Refining a minibinder against a plasmid maintenance system killer protein

The surface this binder covers, on the plasmid maintenance system killer protein from Micrococcaceae, runs from an N-terminal strand across helices rich in alanine and lysine to the neighboring loops.

The target sequence is: MKVYSTNKKLAKAAASAAEAKKLYGADVGKALGLRIKQLHSARMISDLTGSTGKWAPKKHNLKGMYAAHVTPNYRLLVEFNDDETVANLIDIVDYH

The 94-residue starting binder is: QQFEIDGDGWDEFDVDSEEAKNALSIFDLYVDLLEDAGSVDAISKDEFLDKYSEEELEQAEAQLKEFAELFDGEMKEFFEELAEFSAELRKKLQ

Structure prediction before any mutation:
């Protein structure tokens, strides 16, 4: 899929391993990279939910909003368009 | 503002090969079972042995060691532990 973000911090981290490490630390930053690679390889949401990262729709799934595990404690929130051709990175949240 | 994210910054990460998929799927299952069991020693090995072949565990062991070299701190240790766990499971199938 094509990957975009309106979140400047997250977009910088998603585009560069060095920025990811600086902005989110070594572990969260590198783990984010795994999910970004996965998103670029995916042709549709079922490629993600049928793969690693524990991709799941958010409660009510209010506009194609999904969460994936980044680390045991952090989640990546992503919104997909109706055609499942664009992934919009929303945020990384601490989840415990 | 909308920023396009290129994939080139993460070329070192293999997420598409069968080896990588098996390693990351073992990681996901391990995290789930660890949350349920509360300790590594209480994790059910049978769930892994029912899901993965000896060959899949061998390939995953190698890939988990490669992933560990990409990480620092707790994630590095976690991938290293998982590689050892996969090796122990593989030996049970021999």
């Amino acid at each position: 899929m094509k990957v975009y973000s309106t979140n400047k911090k997250l977009a910088k981290a998603a585009a560069s391993a060095a920025e990811a490490k600086k902005l989110y630390g070594a572990d969260v930053g590198k783990a984010l990279g795994l999910r970004i690679k996965q998103l670029h390889s995916a042709r549709m949401i079922s490629d993600l939910t049928g793969s690693t990262g524990k991709w799941a729709p958010k409660k009510h799934n209010l506009k194609g909003m999904y969460a994936a595990h980044v680390t045991p404690n952090y989640r990546l929130l992503v919104e997909f368009n109706d055609d499942e051709t664009v992934a919009n990175l929303i945020d990384i949240v601490d989840y415990h | 503002q909308q920023f396009e994210i290129d994939g080139d910054g993460w070329d070192e990460f293999d997420v598409d090969s069968e080896e990588a998929k098996n390693a990351l799927s073992i990681f996901d299952l391990y995290v789930d079972l660890l949350e349920d069991a509360g300790s590594v020693d209480a994790i059910s090995k049978d769930e892994f042995l029912d899901k993965y072949s000896e060959e899949e565990l061998e390939q995953a062991e190698a890939q988990l060691k490669e992933f560990a070299e990409l990480f620092d701190g707790e994630m590095k240790e976690f991938f290293e532990e998982l590689a050892e766990f996969s090796a122990e499971l593989r030996k049970k199938l021999q």

All structures and binding changes described here are computed rather than measured.

At the start, binder F3 and I5 form backbone hydrogen bonds with target S5 and V3. Binder W10, F13 and V15 lie against the target helix bearing K30, L34 and K37. Binder L24, D28 and D32 meet the target loop from T52 to K54, while the binder segment from L70 to M75 sits around target D27 and K30. Each mutant is compared with the best design so far, called the reference.

Our model estimates that the first change, L24→F, diminishes binding. L24, in the binder's first helix, rests against target T52, whereas the mutant cannot be placed reliably on the target. The aromatic ring may be too bulky for this site. The starting design remains the reference.

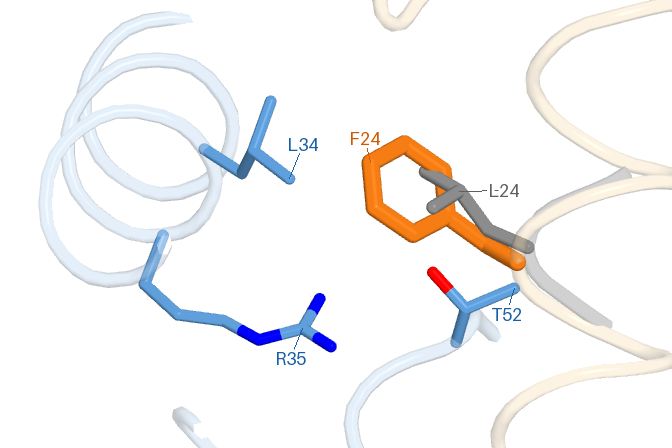
Binder L24→F near target L34, R35 and T52, with the old side chain gray, the new one orange and target residues blue. Here and below, any dashes link polar atoms that lie close in one sampled model; the text follows the consensus of the predictions, so the two can differ.

The binder is next changed by D16→N and D72→E, and the prediction is enhanced binding. N16 keeps the hydrogen bond to target S41. E72 still touches target A26 and adds a salt bridge to K21 and a backbone hydrogen bond to D27. Elsewhere, binder E12 pairs with target K30, and binder F27 meets target P72. Glutamate's longer reach plausibly helps, although neither change is tested alone. Both enter the reference.

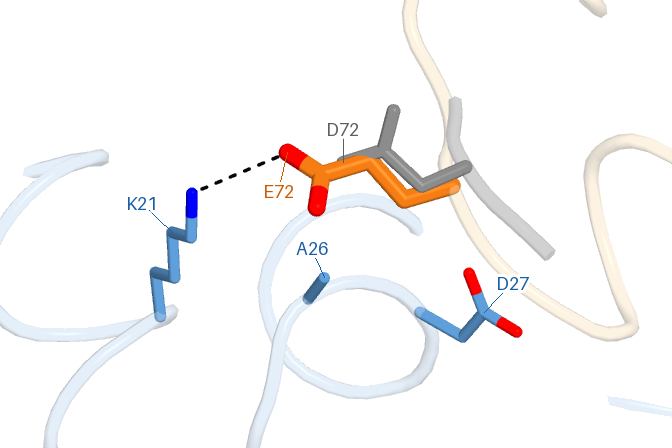
Binder D72→E beside target K21, A26 and D27.

Incorporating F13→D and E72→H is predicted to reduce affinity sharply. No dependable bound arrangement emerges. Aspartate is probably a poor substitute for a ring lying on target K30, G33 and L34, and histidine lacks the negative charge that pairs with target K21. Neither change is kept.

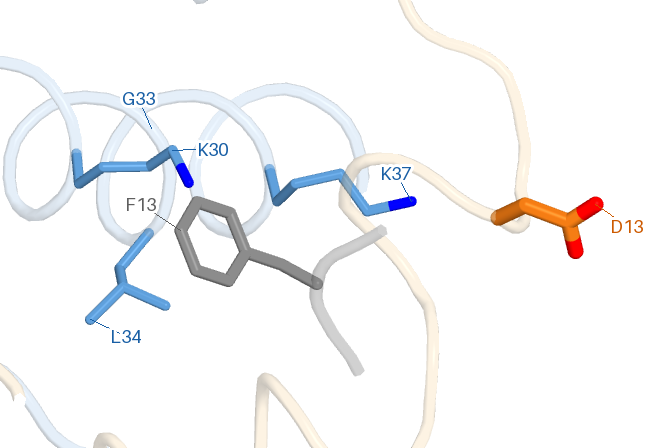
Binder F13→D, overlaid on the reference pose, with target K30, G33, L34 and K37.

By our model's estimate, E12→K with L24→S greatly weakens binding, and the reference stands. The mutant's position is uncertain, but the old contacts suggest two causes. Lysine puts a like charge where binder E12 paired with target K30, and serine offers target T52 little nonpolar surface.

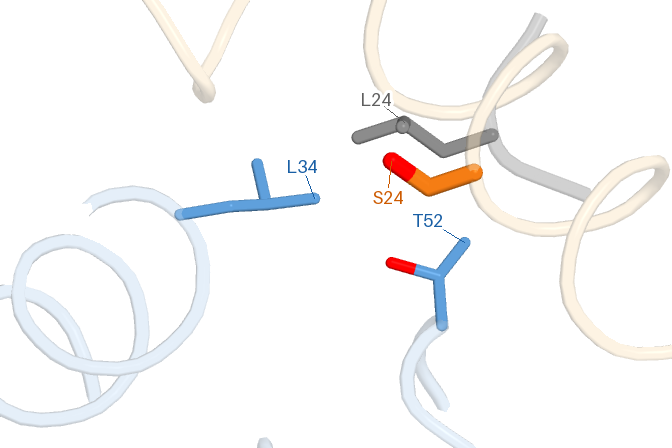
Binder L24→S near target L34 and T52.

The next mutant carries F78→K, and predicted binding is severely impaired. Binder F78 only grazes target P72, and the mutant yields no trustworthy complex, so the contacts do not explain so large a loss. A charge here may disturb the packing of the binder's fourth helix. The change is dropped.

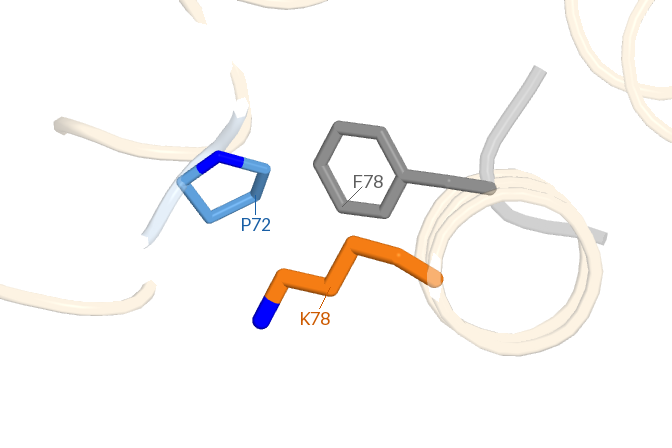
Binder F78→K beside target P72.

Introducing G73→K is expected to lower affinity. Binder G73 lies in a loop at the fringe of contact with target D27, and the lysine mutant has no well-defined placement. Glycine allows backbone angles that other residues strain to adopt, which this loop may need. The reference keeps it.

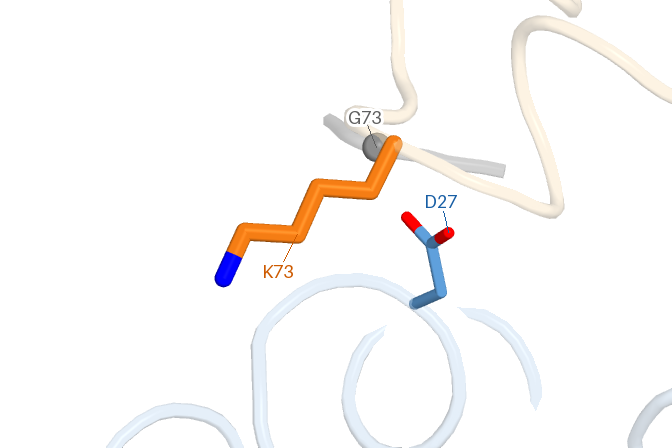
Binder G73→K beside target D27.

Our model estimates that G9→T boosts binding. Glycine only brushes target A15 and A17, whereas threonine supplies a side chain that settles against A15. Binder I5 loses its own contact with that alanine, but binder F13 gains one with target K37, and binder L24 with target L34. The benefit may therefore combine direct packing with a small shift across the interface. T9 joins the reference.

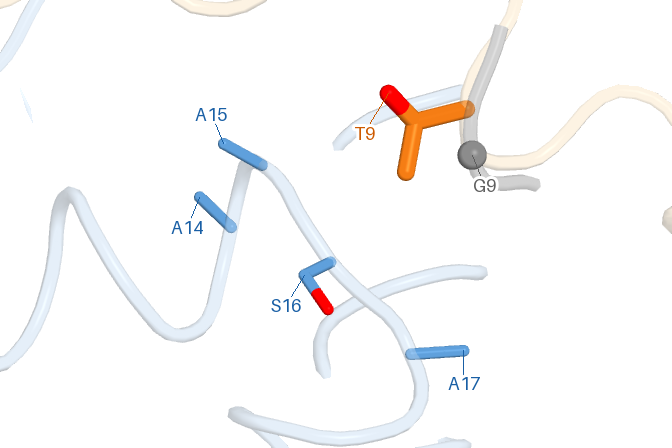
Binder G9→T with target A14, A15, S16 and A17.

The binder is then changed by F13→L, and a large enhancement in computed binding follows. Phenylalanine touches target K30, G33, L34 and K37. Leucine keeps the contacts with G33 and L34 and forms a backbone hydrogen bond to K37. Nearby, binder D11 trades its salt bridge with target K37 for a backbone hydrogen bond, and binder V15 moves from target L34 to Q38. Target K30 loses its salt bridge with binder E12 and gains packing from binder L70. The smaller nonpolar side chain seems to let the whole loop fit the target helix better. This mutant becomes the reference.

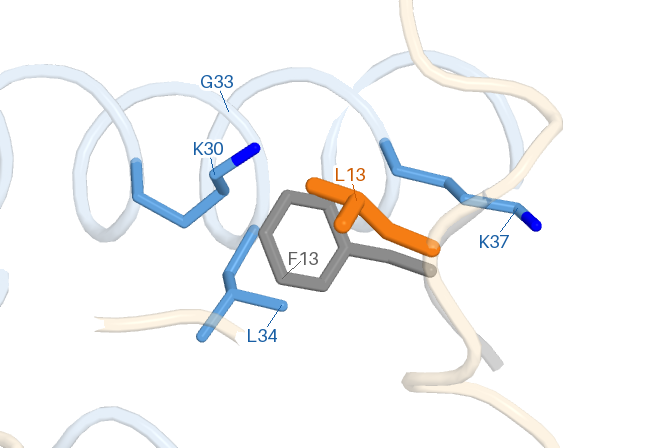
Binder F13→L with target K30, G33, L34 and K37.

Incorporating L13→F and G73→R is predicted to cut affinity steeply. The ring returns to target K30, G33 and L34, and binder residues 11 and 13 lose their backbone hydrogen bonds to target K37. Binder G73 by now makes a backbone hydrogen bond to target D27, a residue that arginine hardly contacts. Both changes may contribute, given the earlier single mutants at these positions, and neither is retained.

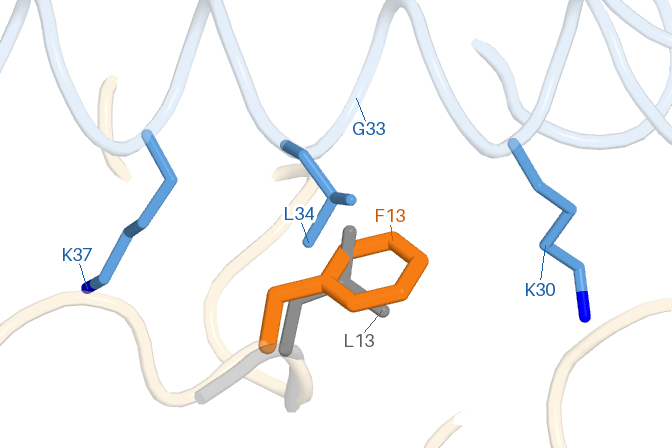
Binder L13→F with target K30, G33, L34 and K37.

For L70→T, F71→Y and E72→D together, our model estimates much weaker binding. The complex cannot be modelled with confidence. Threonine may cover target K30 less well, tyrosine adds a hydroxyl to a ring lying against target D27, K30 and A31, and aspartate may fall short of target K21. These effects cannot be separated, and the reference is unchanged.

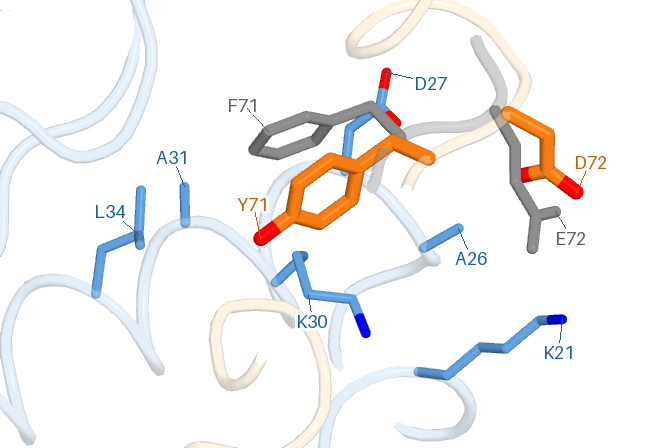
Binder F71→Y and E72→D, overlaid on the reference pose, with target K21, A26, D27, K30, A31 and L34.

Another mutant combines L24→A with E74→R, and modelled binding is heavily impaired. With no reliable complex to inspect, the likely causes come from the reference. Alanine shortens the side chain that reaches target T52. Arginine puts a positive charge near the start of the binder's fourth helix, where it is generally unfavorable and where E74 makes a backbone hydrogen bond to target D27. Both are discarded.

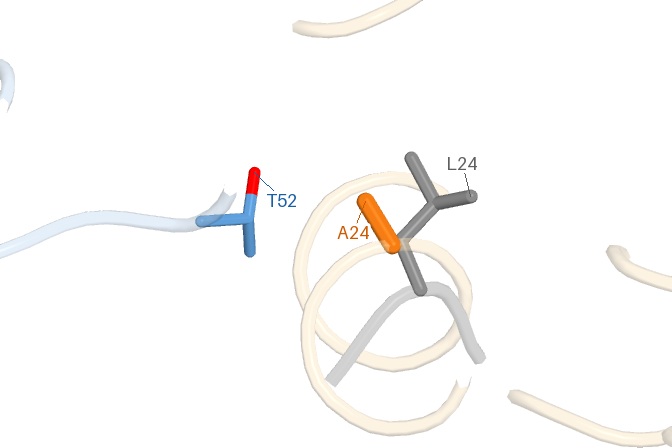
Binder L24→A beside target T52.

Introducing E35→L, L70→Y and E72→I is expected to reduce affinity greatly. Two salt bridges disappear, from binder E35 to target R75 and from binder E72 to target K21. Y70 still lies against target K30 and adds a backbone hydrogen bond, while packing shifts around binder W10, L13 and V15. Lost charge pairing on this basic surface is a plausible cause, though no change is isolated. The reference stands.

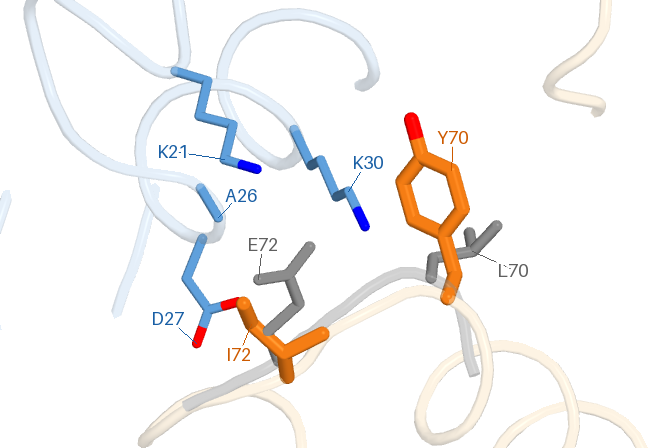
Binder E72→I and L70→Y with target K21, A26, D27 and K30.

Our model estimates that E12→D, V31→I and F78→L together strengthen binding. Binder residue 12 has no persistent target contact before or after. I31 touches target P72 as valine did, and L78 now meets the same proline, where phenylalanine made no lasting contact. A snugger nonpolar fit around the proline ring may explain the gain. All three changes pass into the reference.

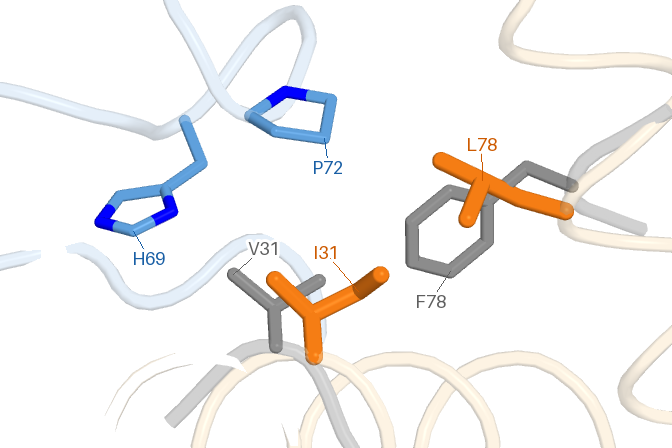
Binder V31→I and F78→L near target H69 and P72.

The binder is changed by G7→A and L13→F, and the prediction is a large impairment of binding. Alanine rests on target H40, which glycine only skimmed. In this reference L13 touches target K30, G33 and L34, just as phenylalanine does, and binder L70 exchanges packing on K30 for a backbone hydrogen bond in the mutant. These contacts explain little, although the result agrees with the earlier preference for leucine. Neither change is kept.

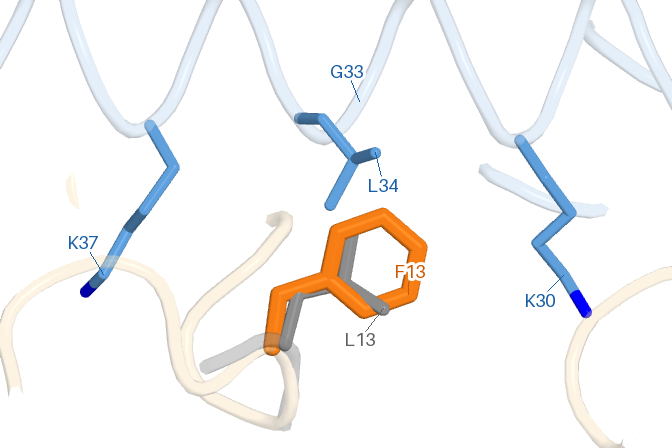
Binder L13→F among target K30, G33, L34 and K37.

Incorporating I5→E and L24→A is predicted to lower affinity drastically. The mutant finds no convincing position on the target. Binder I5 nestles among target V3, Y4, A11 and A14, a largely nonpolar site where burying a carboxylate should be costly. Alanine may again cost the contact with target T52. The reference is retained.

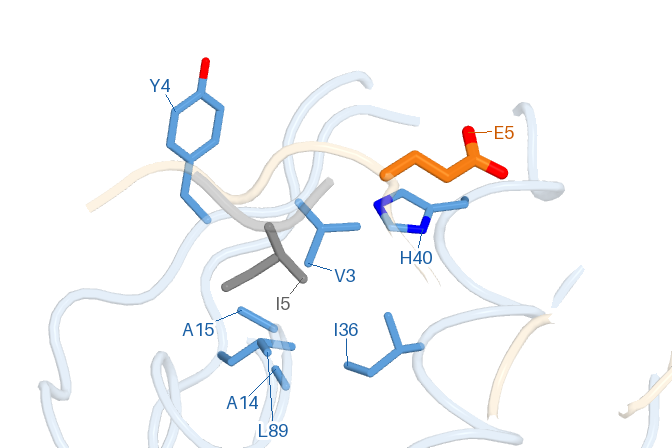
Binder I5→E, overlaid on the reference pose, with target V3, Y4, A14, A15, I36, H40 and L89.

By our model's estimate, E72→H with L78→F diminishes binding. Histidine preserves the contacts with target A26 and D27 but loses the salt bridge to K21. F78 touches target P72 as leucine does, and binder I5 regains target A15. The missing charge pair is the most visible explanation, though the ring may also fit less well. Both changes are set aside.

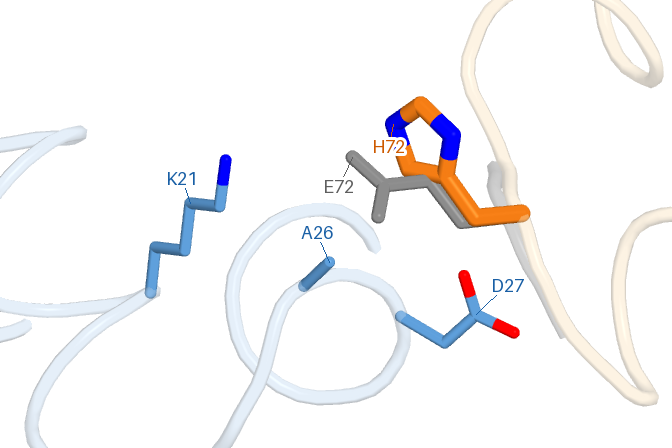
Binder E72→H beside target K21, A26 and D27.

The best design overall carries G9→T, E12→D, F13→L, D16→N, V31→I, D72→E and F78→L. It is predicted to bind far better than the start, with a confidently modelled interface.

Its sequence is: QQFEIDGDTWDDLDVNSEEAKNALSIFDLYIDLLEDAGSVDAISKDEFLDKYSEEELEQAEAQLKEFAELFEGEMKELFEELAEFSAELRKKLQ

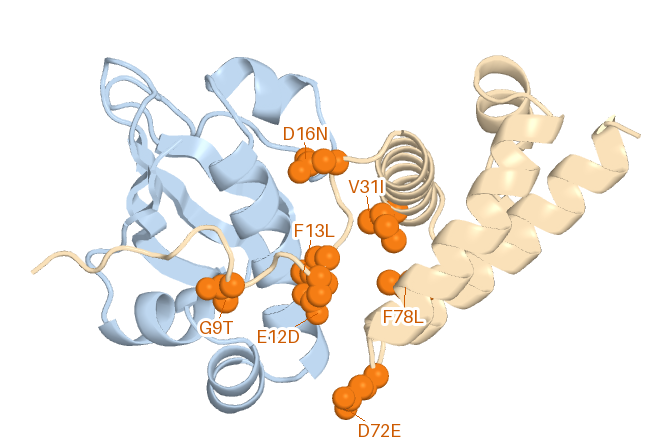
The final complex, with the target pale blue, the binder pale orange and side chains that differ from the start as orange spheres.

For this target, the predictions favor nonpolar side chains of the right size, supported by acidic partners for its basic residues. The clearest preferences, each shown by a single change, are leucine over phenylalanine at binder position 13, against target G33 and L34, and threonine over glycine at position 9, against target A15. Binder F3, I5, W10, F71 and M75 provide packing in both the first and final models, though none is tested alone. The favored designs keep binder L24 against target T52 and binder G73 beside target D27.

Evidence from combined changes also favors glutamate at binder position 72 to reach target K21, keeping binder E35, and aliphatic side chains at positions 31 and 78 around target P72. The predictions argue against charges at binder positions 5, 13 and 78, a ring or a much smaller residue at 24, long basic side chains at 73, and giving up the salt bridge to target K21.